# Side-chain swaps in an antibody Fv against pullulanase

The target was pullulanase from Bacillales, possibly a single domain of it.

Target sequence: MLNFTSYTVDQIKDAFGILSGQRYEFMIDVEVEEDDELYTENGLYIRTLYLVDEEKTGILKYELIEKVTNRYIELELEEDELQAVESFCKEHVQDGAVK

Starting Fv, numbered sequentially along each chain: VH: QVQLVQSGAEVKKPGASVKVSCKGSGYIFVDSDLHWVRQAPGQRLEWIGEIRPNFGVTYYNQKFKGRVTLTVDISASTAYMELSSLRSEDTAVYYCAREKDGPSQYGAFDVWGQGTLVTVSS VL: DVVMTQSPLSLPVTPGEPASISCRSSQSLSTKRKPNVVNWYLQKPGQSPQLLIYGISNRASGVPDRFSGSGSGTDFTLKISRVEAEDVGVYYCMQTLKFPYTFGQGTKVEIK

Co-folded model of the target and the binder:
Amino acid sequence: MLNFTSYTVDQIKDAFGILSGQRYEFMIDVEVEEDDELYTENGLYIRTLYLVDEEKTGILKYELIEKVTNRYIELELEEDELQAVESFCKEHVQDGAVK
Amino acid sequence: QVQLVQSGAEVKKPGASVKVSCKGSGYIFVDSDLHWVRQAPGQRLEWIGEIRPNFGVTYYNQKFKGRVTLTVDISASTAYMELSSLRSEDTAVYYCAREKDGPSQYGAFDVWGQGTLVTVSS
Amino acid sequence: DVVMTQSPLSLPVTPGEPASISCRSSQSLSTKRKPNVVNWYLQKPGQSPQLLIYGISNRASGVPDRFSGSGSGTDFTLKISRVEAEDVGVYYCMQTLKFPYTFGQGTKVEIK
């Protein structure tokens, strides 16, 4: 089970006018149990590209990153964990809207 | 229709560099990760590396680290692979390939470029 | 690096007959968090590779249902229930558990 401890969210600028919908980059700090395959002493965060579009809203892609080292963790979220991340992004996306 | 169109064949001498381009069309270029794969004559396919345009990161097969550079020009929907210090064993067809979209990370390449023959001969 | 080993390397078939291609990895590819890390490609003569099967068993768009994939651990299989003339070419498995991604040697399927 993922425990979301903190996050940042920023709307991605479409400098070239080539994107459809609004894209947000989330950095989500998470904790997992020590016996979880994802566990690392340095901690981890989820870098998530979240799309908001008239026809489609959801996660486009994500990476699991070890804190401190910024090393890519070559593992995946389980389906229920991915749904939890999507719900978290949906709940917090307005915090990234251009103010 | 989704396409990846690569630059033309190259003939190079040992020690030179080559830069192969890969232009994407029919999809939002930055949404998909791109991979480079080569196939030497009579050899298996060999993964070179990937570039993730939205996250701005690259990952390389350590076999090529120090000789390969992957870049993108987002405004031109074009990726580039540059391979330096060429050797005769680098003679191969070089492919770019798009990773299948979605949050699941299968690492599957659902669209491939037509390939670019790079011949390294002394 | 994970080594992927295909067998057979050459597979002459009669049209209408089944075909089976094995792919074996040098280490287990079955993990809780990455259970679906084998993909299959077909490279027809003179063409680029094309995706057939992703995530062990999912058919890519437009791939006929005569193609199926299965496996776990170190042993993975691509099956063609009835080979057709258009199925000739070289088949490759690929693992994506960890970098570098690696391919099998290829299996050349041809009509005898």

The structures, and the effect of each sequence change, were computed rather than measured.

## 1. VL R33K

With VL R33K, binding was expected to fall far below that of the starting design. In CDR-L1, the arginine had formed salt bridges with target D36 and E81, lain against E37, L38 and L75, and hydrogen-bonded to the backbone of E76. The mutant could not be placed reliably on the target. Lysine kept the charge, so arginine's longer reach and broad guanidinium group probably mattered.

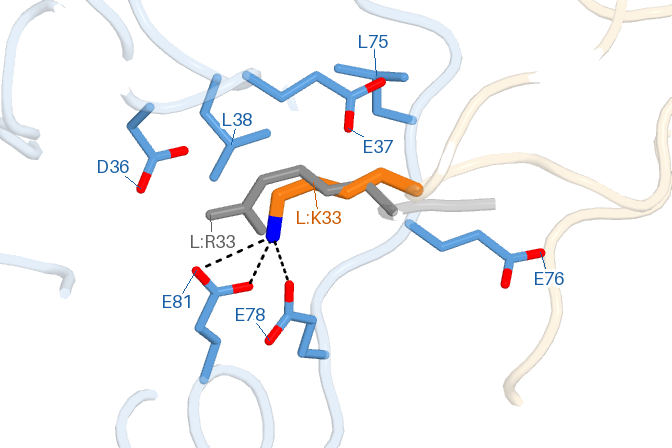
VL R33K, with the old side chain in gray, the new one in orange, and target residues including D36, E76 and E81 in blue. Each close-up shows one of several predicted models, with close polar atoms joined by dashes; only those that persist from model to model count as bonds in the text.

## 2. VH F55Y

Carrying VH F55Y, the Fv was predicted to be a much weaker binder than the starting design, still the current lead. This CDR-H2 phenylalanine had rested on target strand residues R47, T48, L49, K61, Y62 and E63. No dependable binding arrangement emerged for tyrosine, perhaps because its hydroxyl lacked room or a partner.

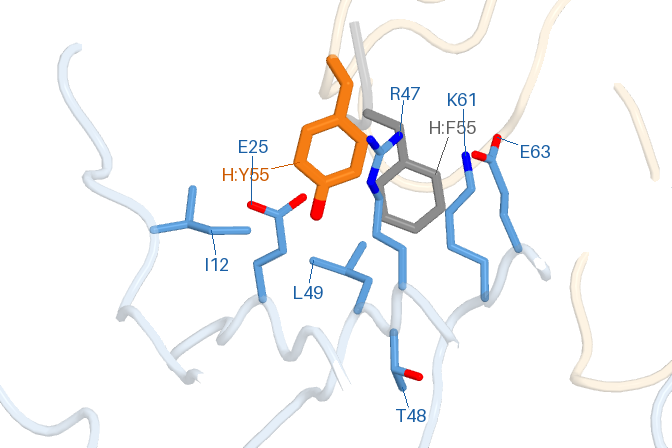
VH F55Y, laid onto the earlier design's pose, near target R47, L49, K61 and E63.

## 3. VH P103V

In this Fv, VH P103V boosted predicted binding, and the mutant became the current lead. The CDR-H3 proline had contacted target L82, whereas valine reached both L82 and I59. Fuller coverage of this hydrophobic pair plausibly explained the gain.

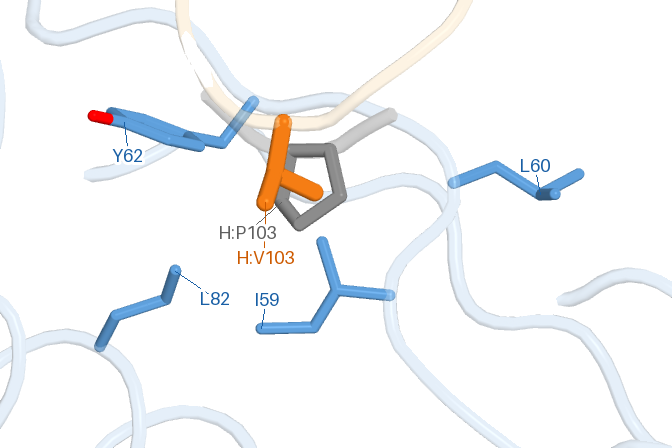
VH P103V beside target I59, L60, Y62 and L82.

## 4. VL R33H

The VL R33H mutant was modelled as engaging the target far less strongly than the current lead did. Histidine hydrogen-bonded to target E37, E78 and E81, but lost the salt bridges to D36 and E81. A shorter, mostly neutral side chain was apparently a poor substitute in this acidic patch.

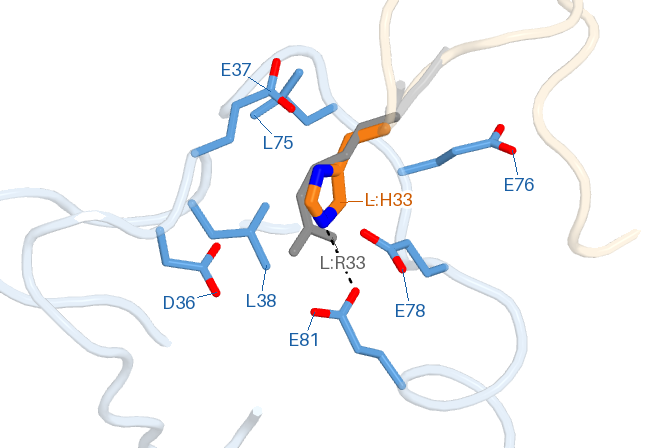
VL R33H among target D36, E37, E76, E78 and E81.

## 5. VH G102P

With VH G102P, binding was expected to stay about level with the current lead, and the swap was not kept. The CDR-H3 glycine had grazed target L60, while proline leaned on K61. VH V103 and Q105 gained contact with target L60 and Y62 respectively, but VH Q105 lost a backbone hydrogen bond to target E76. These changes may have cancelled out.

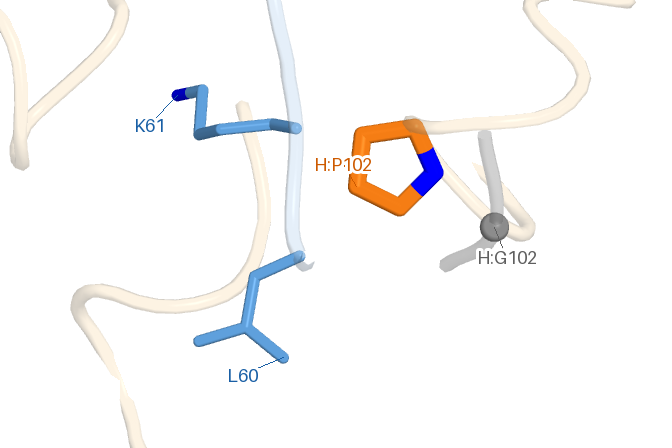
VH G102P next to target L60 and K61.

## 6. VH F55L

Carrying VH F55L, the Fv was predicted to be a far weaker binder than the current lead. Leucine still met target R47 and E63 but gave up T48, L49, K61 and Y62. Hydrophobicity alone seemed insufficient without a broad, flat ring to span the strands.

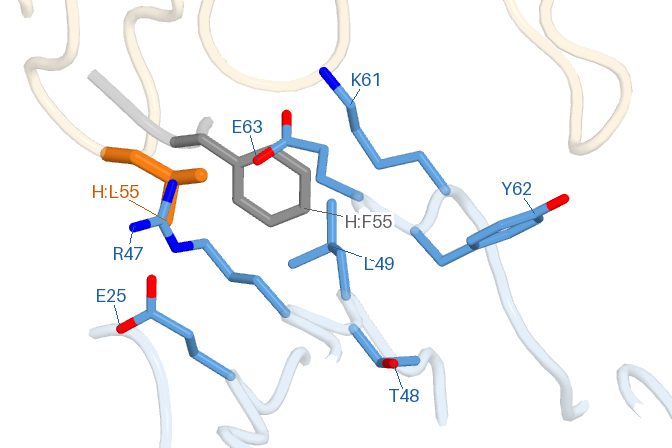
VH F55L with target R47, L49, K61, Y62 and E63.

## 7. VH V103F

VH V103F sharply reduced computed binding relative to the current lead. Valine had fitted against target I59 and L82, but the mutant yielded no trustworthy complex. Since proline and valine were both accommodated, phenylalanine was probably too bulky.

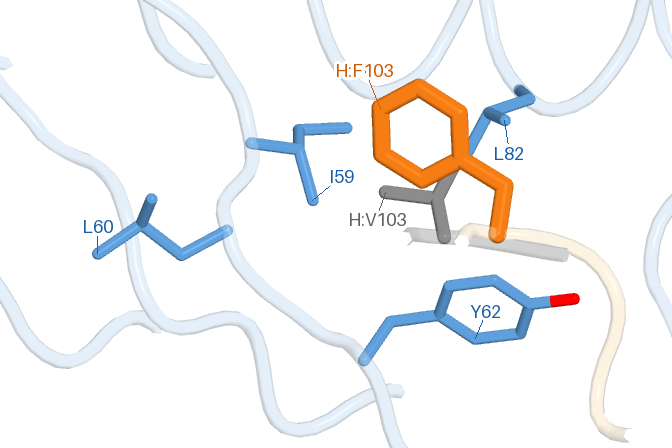
VH V103F near target I59, L60, Y62 and L82.

## 8. VH D33E and VL K32S/K98R

The mutant combining VH D33E with VL K32S/K98R was modelled as engaging the target much less strongly than the current lead did. VH D33, in CDR-H1, had formed a salt bridge with target K61. VL K32 in CDR-L1 and VL K98 in CDR-L3 had only brushed target E78 and E74 respectively.

The mutant's placement was uncertain. The longer glutamate might have strained the salt bridge, or losing VL K32 might have lessened attraction to the acidic loop, but no swap could be blamed individually.

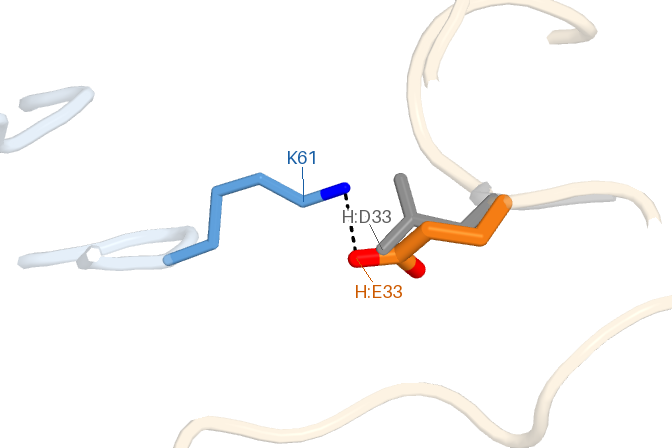
VH D33E beside target K61.

## 9. VH R52L

With VH R52L, binding was expected to drop far below that of the current lead. The CDR-H2 arginine had lain against target E63 and Y72, making a salt bridge to the first and a hydrogen bond to the second. Leucine retained only packing against E63. Nearby, VH F55 lost target Y62 and E63 and met E25 instead, suggesting that the arginine also helped seat that ring.

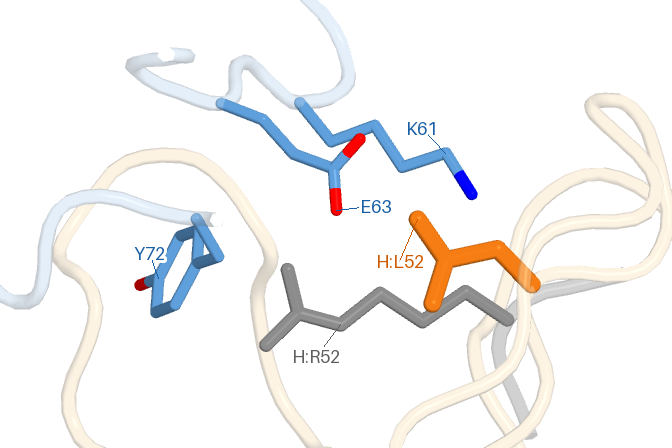
VH R52L with target K61, E63 and Y72.

## 10. VL R33E

Carrying VL R33E, the Fv was predicted to bind far more weakly than the current lead. No reliable complex was obtained. The swap put a negative charge where arginine had paired with target D36 and E81, so repulsion likely compounded the loss of the guanidinium group.

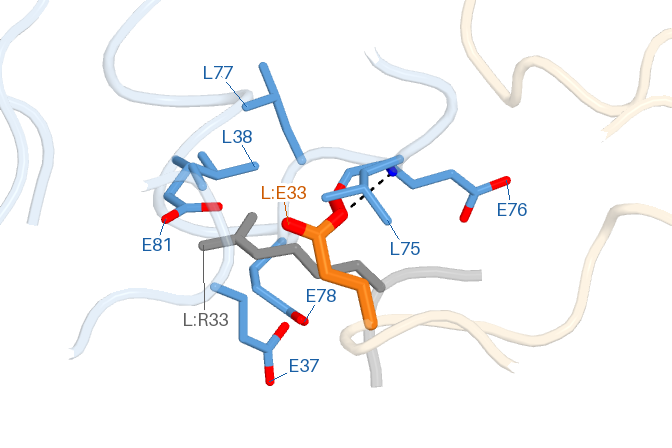
VL R33E among target E37, E76, E78 and E81.

## 11. VH F55N

VH F55N greatly reduced predicted binding compared with the current lead. The small, polar asparagine merely skimmed target E25, R47 and E63. VH N54 also lost target L49, and VH R52 came close to the like-charged target K61. A new backbone hydrogen bond from VL R33 to target E37 evidently could not make up for the missing ring.

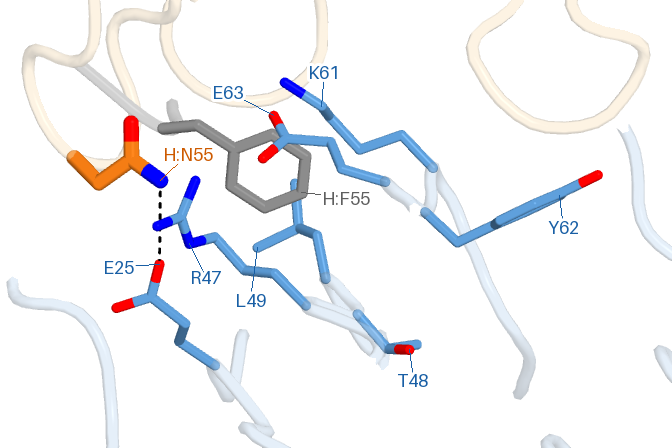
VH F55N near target E25, R47, L49, K61 and E63.

## 12. VL R33V

The VL R33V mutant was computed to engage the target far less strongly than the current lead did. Its position on the target remained uncertain, but valine had neither the charge nor the length to bridge target D36 and E81. Like lysine, histidine and glutamate, it pointed to a specific need for arginine.

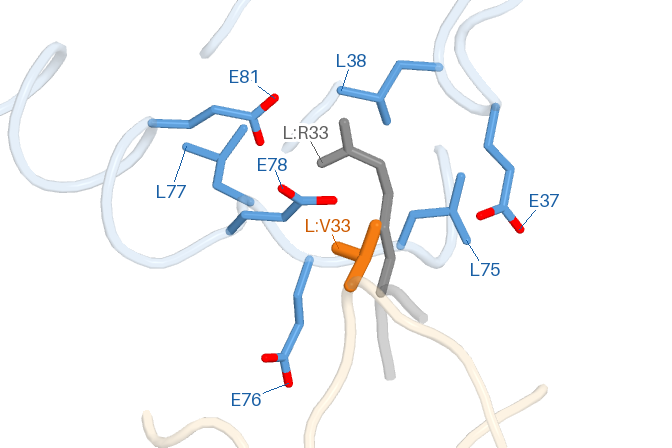
VL R33V, laid onto the earlier design's pose, near target E37, L38, L75 and E81.

## 13. VH V57A

With VH V57A, binding was expected to remain roughly that of the current lead, which kept its place. The CDR-H2 valine had made glancing contact with target R47 and E63, and alanine still grazed E63. Trimming so peripheral a side chain presumably cost little.

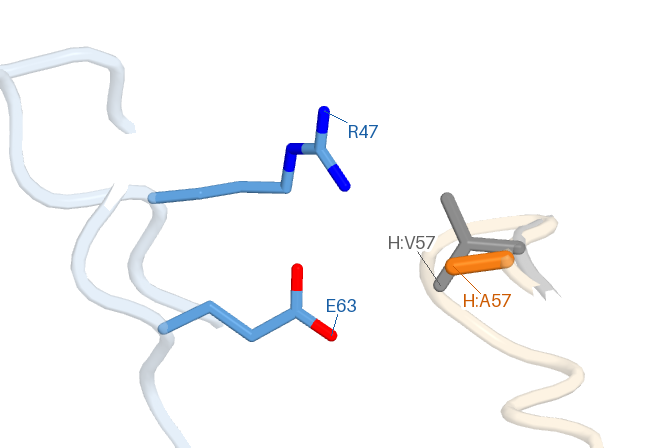
VH V57A beside target R47 and E63.

## 14. VL L97F

Carrying VL L97F, the Fv was predicted to be a stronger binder and became the current lead, with VH V103 retained. Both side chains at this CDR-L3 position scarcely reached target E74, so direct contact did not explain the gain. Elsewhere, target E37 gained a hydrogen bond with VL T31 and a backbone hydrogen bond with VL R33, while VH V103 lost target L82. The ring may have acted indirectly by adjusting CDR-L1.

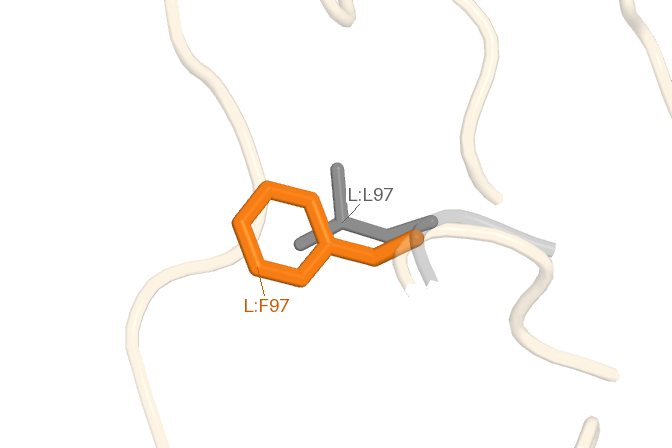
VL L97F, with no target residue close enough to be drawn.

## 15. VL P35V

VL P35V reduced modelled binding relative to the current lead. Proline and valine alike only brushed target E76 from CDR-L1. However, VH F55 lost target Y62, VH Q105 lost hydrogen bonds to target Y72 and E76, and VH R52 approached the positive target K61. VH V103 did gain target L60 and L82. Proline's rigidity may have supported a loop shape that positioned the whole Fv.

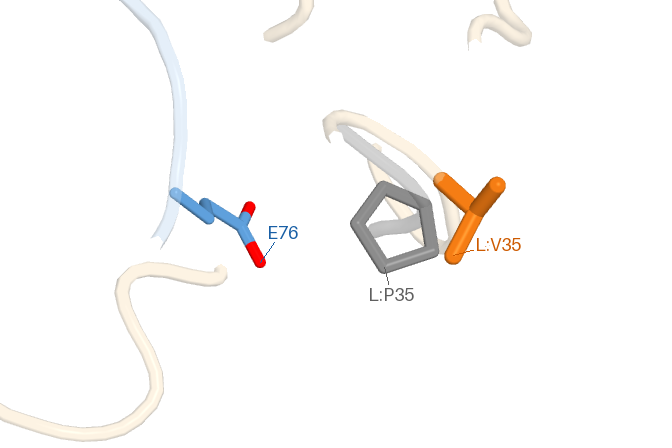
VL P35V next to target E76.

## 16. VH V103P/S104V/Q105K

The VH V103P/S104V/Q105K mutant was predicted to engage the target more strongly than the current lead did, and replaced it. In CDR-H3, the restored proline contacted both target I59 and L82, where valine had most recently met only I59. VH S104 had grazed target E76, whereas V104 grazed target L82. VH K105 lay loosely by target Y72 and E76, without glutamine's hydrogen bonds to Y62, Y72 and E76. VH F55 also lost target T48, and VL R33 its backbone hydrogen bond to target E37.

These contacts did not readily explain the gain. Better hydrophobic coverage or lysine's attraction to the acidic loop might have helped, but no single swap could be credited.

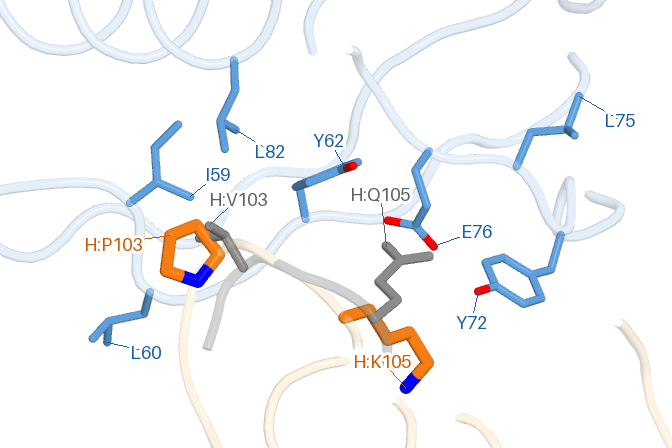
VH V103P/Q105K with target I59, Y62, Y72, E76 and L82.

## The final design

Mutant 16 was the best overall, with predicted binding far above that of the start. It carried VH S104V/Q105K and VL L97F, with VH position 103 back to proline.

Final Fv: VH: QVQLVQSGAEVKKPGASVKVSCKGSGYIFVDSDLHWVRQAPGQRLEWIGEIRPNFGVTYYNQKFKGRVTLTVDISASTAYMELSSLRSEDTAVYYCAREKDGPVKYGAFDVWGQGTLVTVSS VL: DVVMTQSPLSLPVTPGEPASISCRSSQSLSTKRKPNVVNWYLQKPGQSPQLLIYGISNRASGVPDRFSGSGSGTDFTLKISRVEAEDVGVYYCMQTFKFPYTFGQGTKVEIK

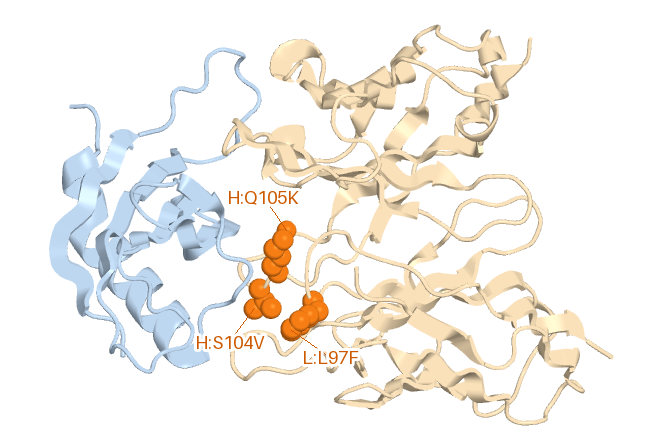
The whole final complex, with the target in pale blue, the Fv in pale orange, and the side chains that differ from the start as orange spheres.

## What this target wants from a binder

The predictions favored arginine at VL 33 to bridge target D36 and E81, phenylalanine at VH 55 to cover the strands around target L49 and K61, and arginine at VH 52 to pair with target E63 and Y72. Every replacement tried at these positions, even a conservative one, greatly lowered predicted binding. Around them, the final model held salt bridges from VH D31 and D33 to target R23 and K61 respectively, and aromatic contacts from VH Y59 and VL F99 to target Y72, though none was tested alone.

The predictions also favored a compact nonpolar residue at VH 103 against target I59 and L82, phenylalanine at VL 97 and proline at VL 35. VH V104 and K105 were supported only together with P103, while VH 57 and 102 each tolerated the one swap tried. The computed results argued against a bulky ring at VH 103, an acidic residue at VL 33, and a smaller or more polar side chain at VH 55.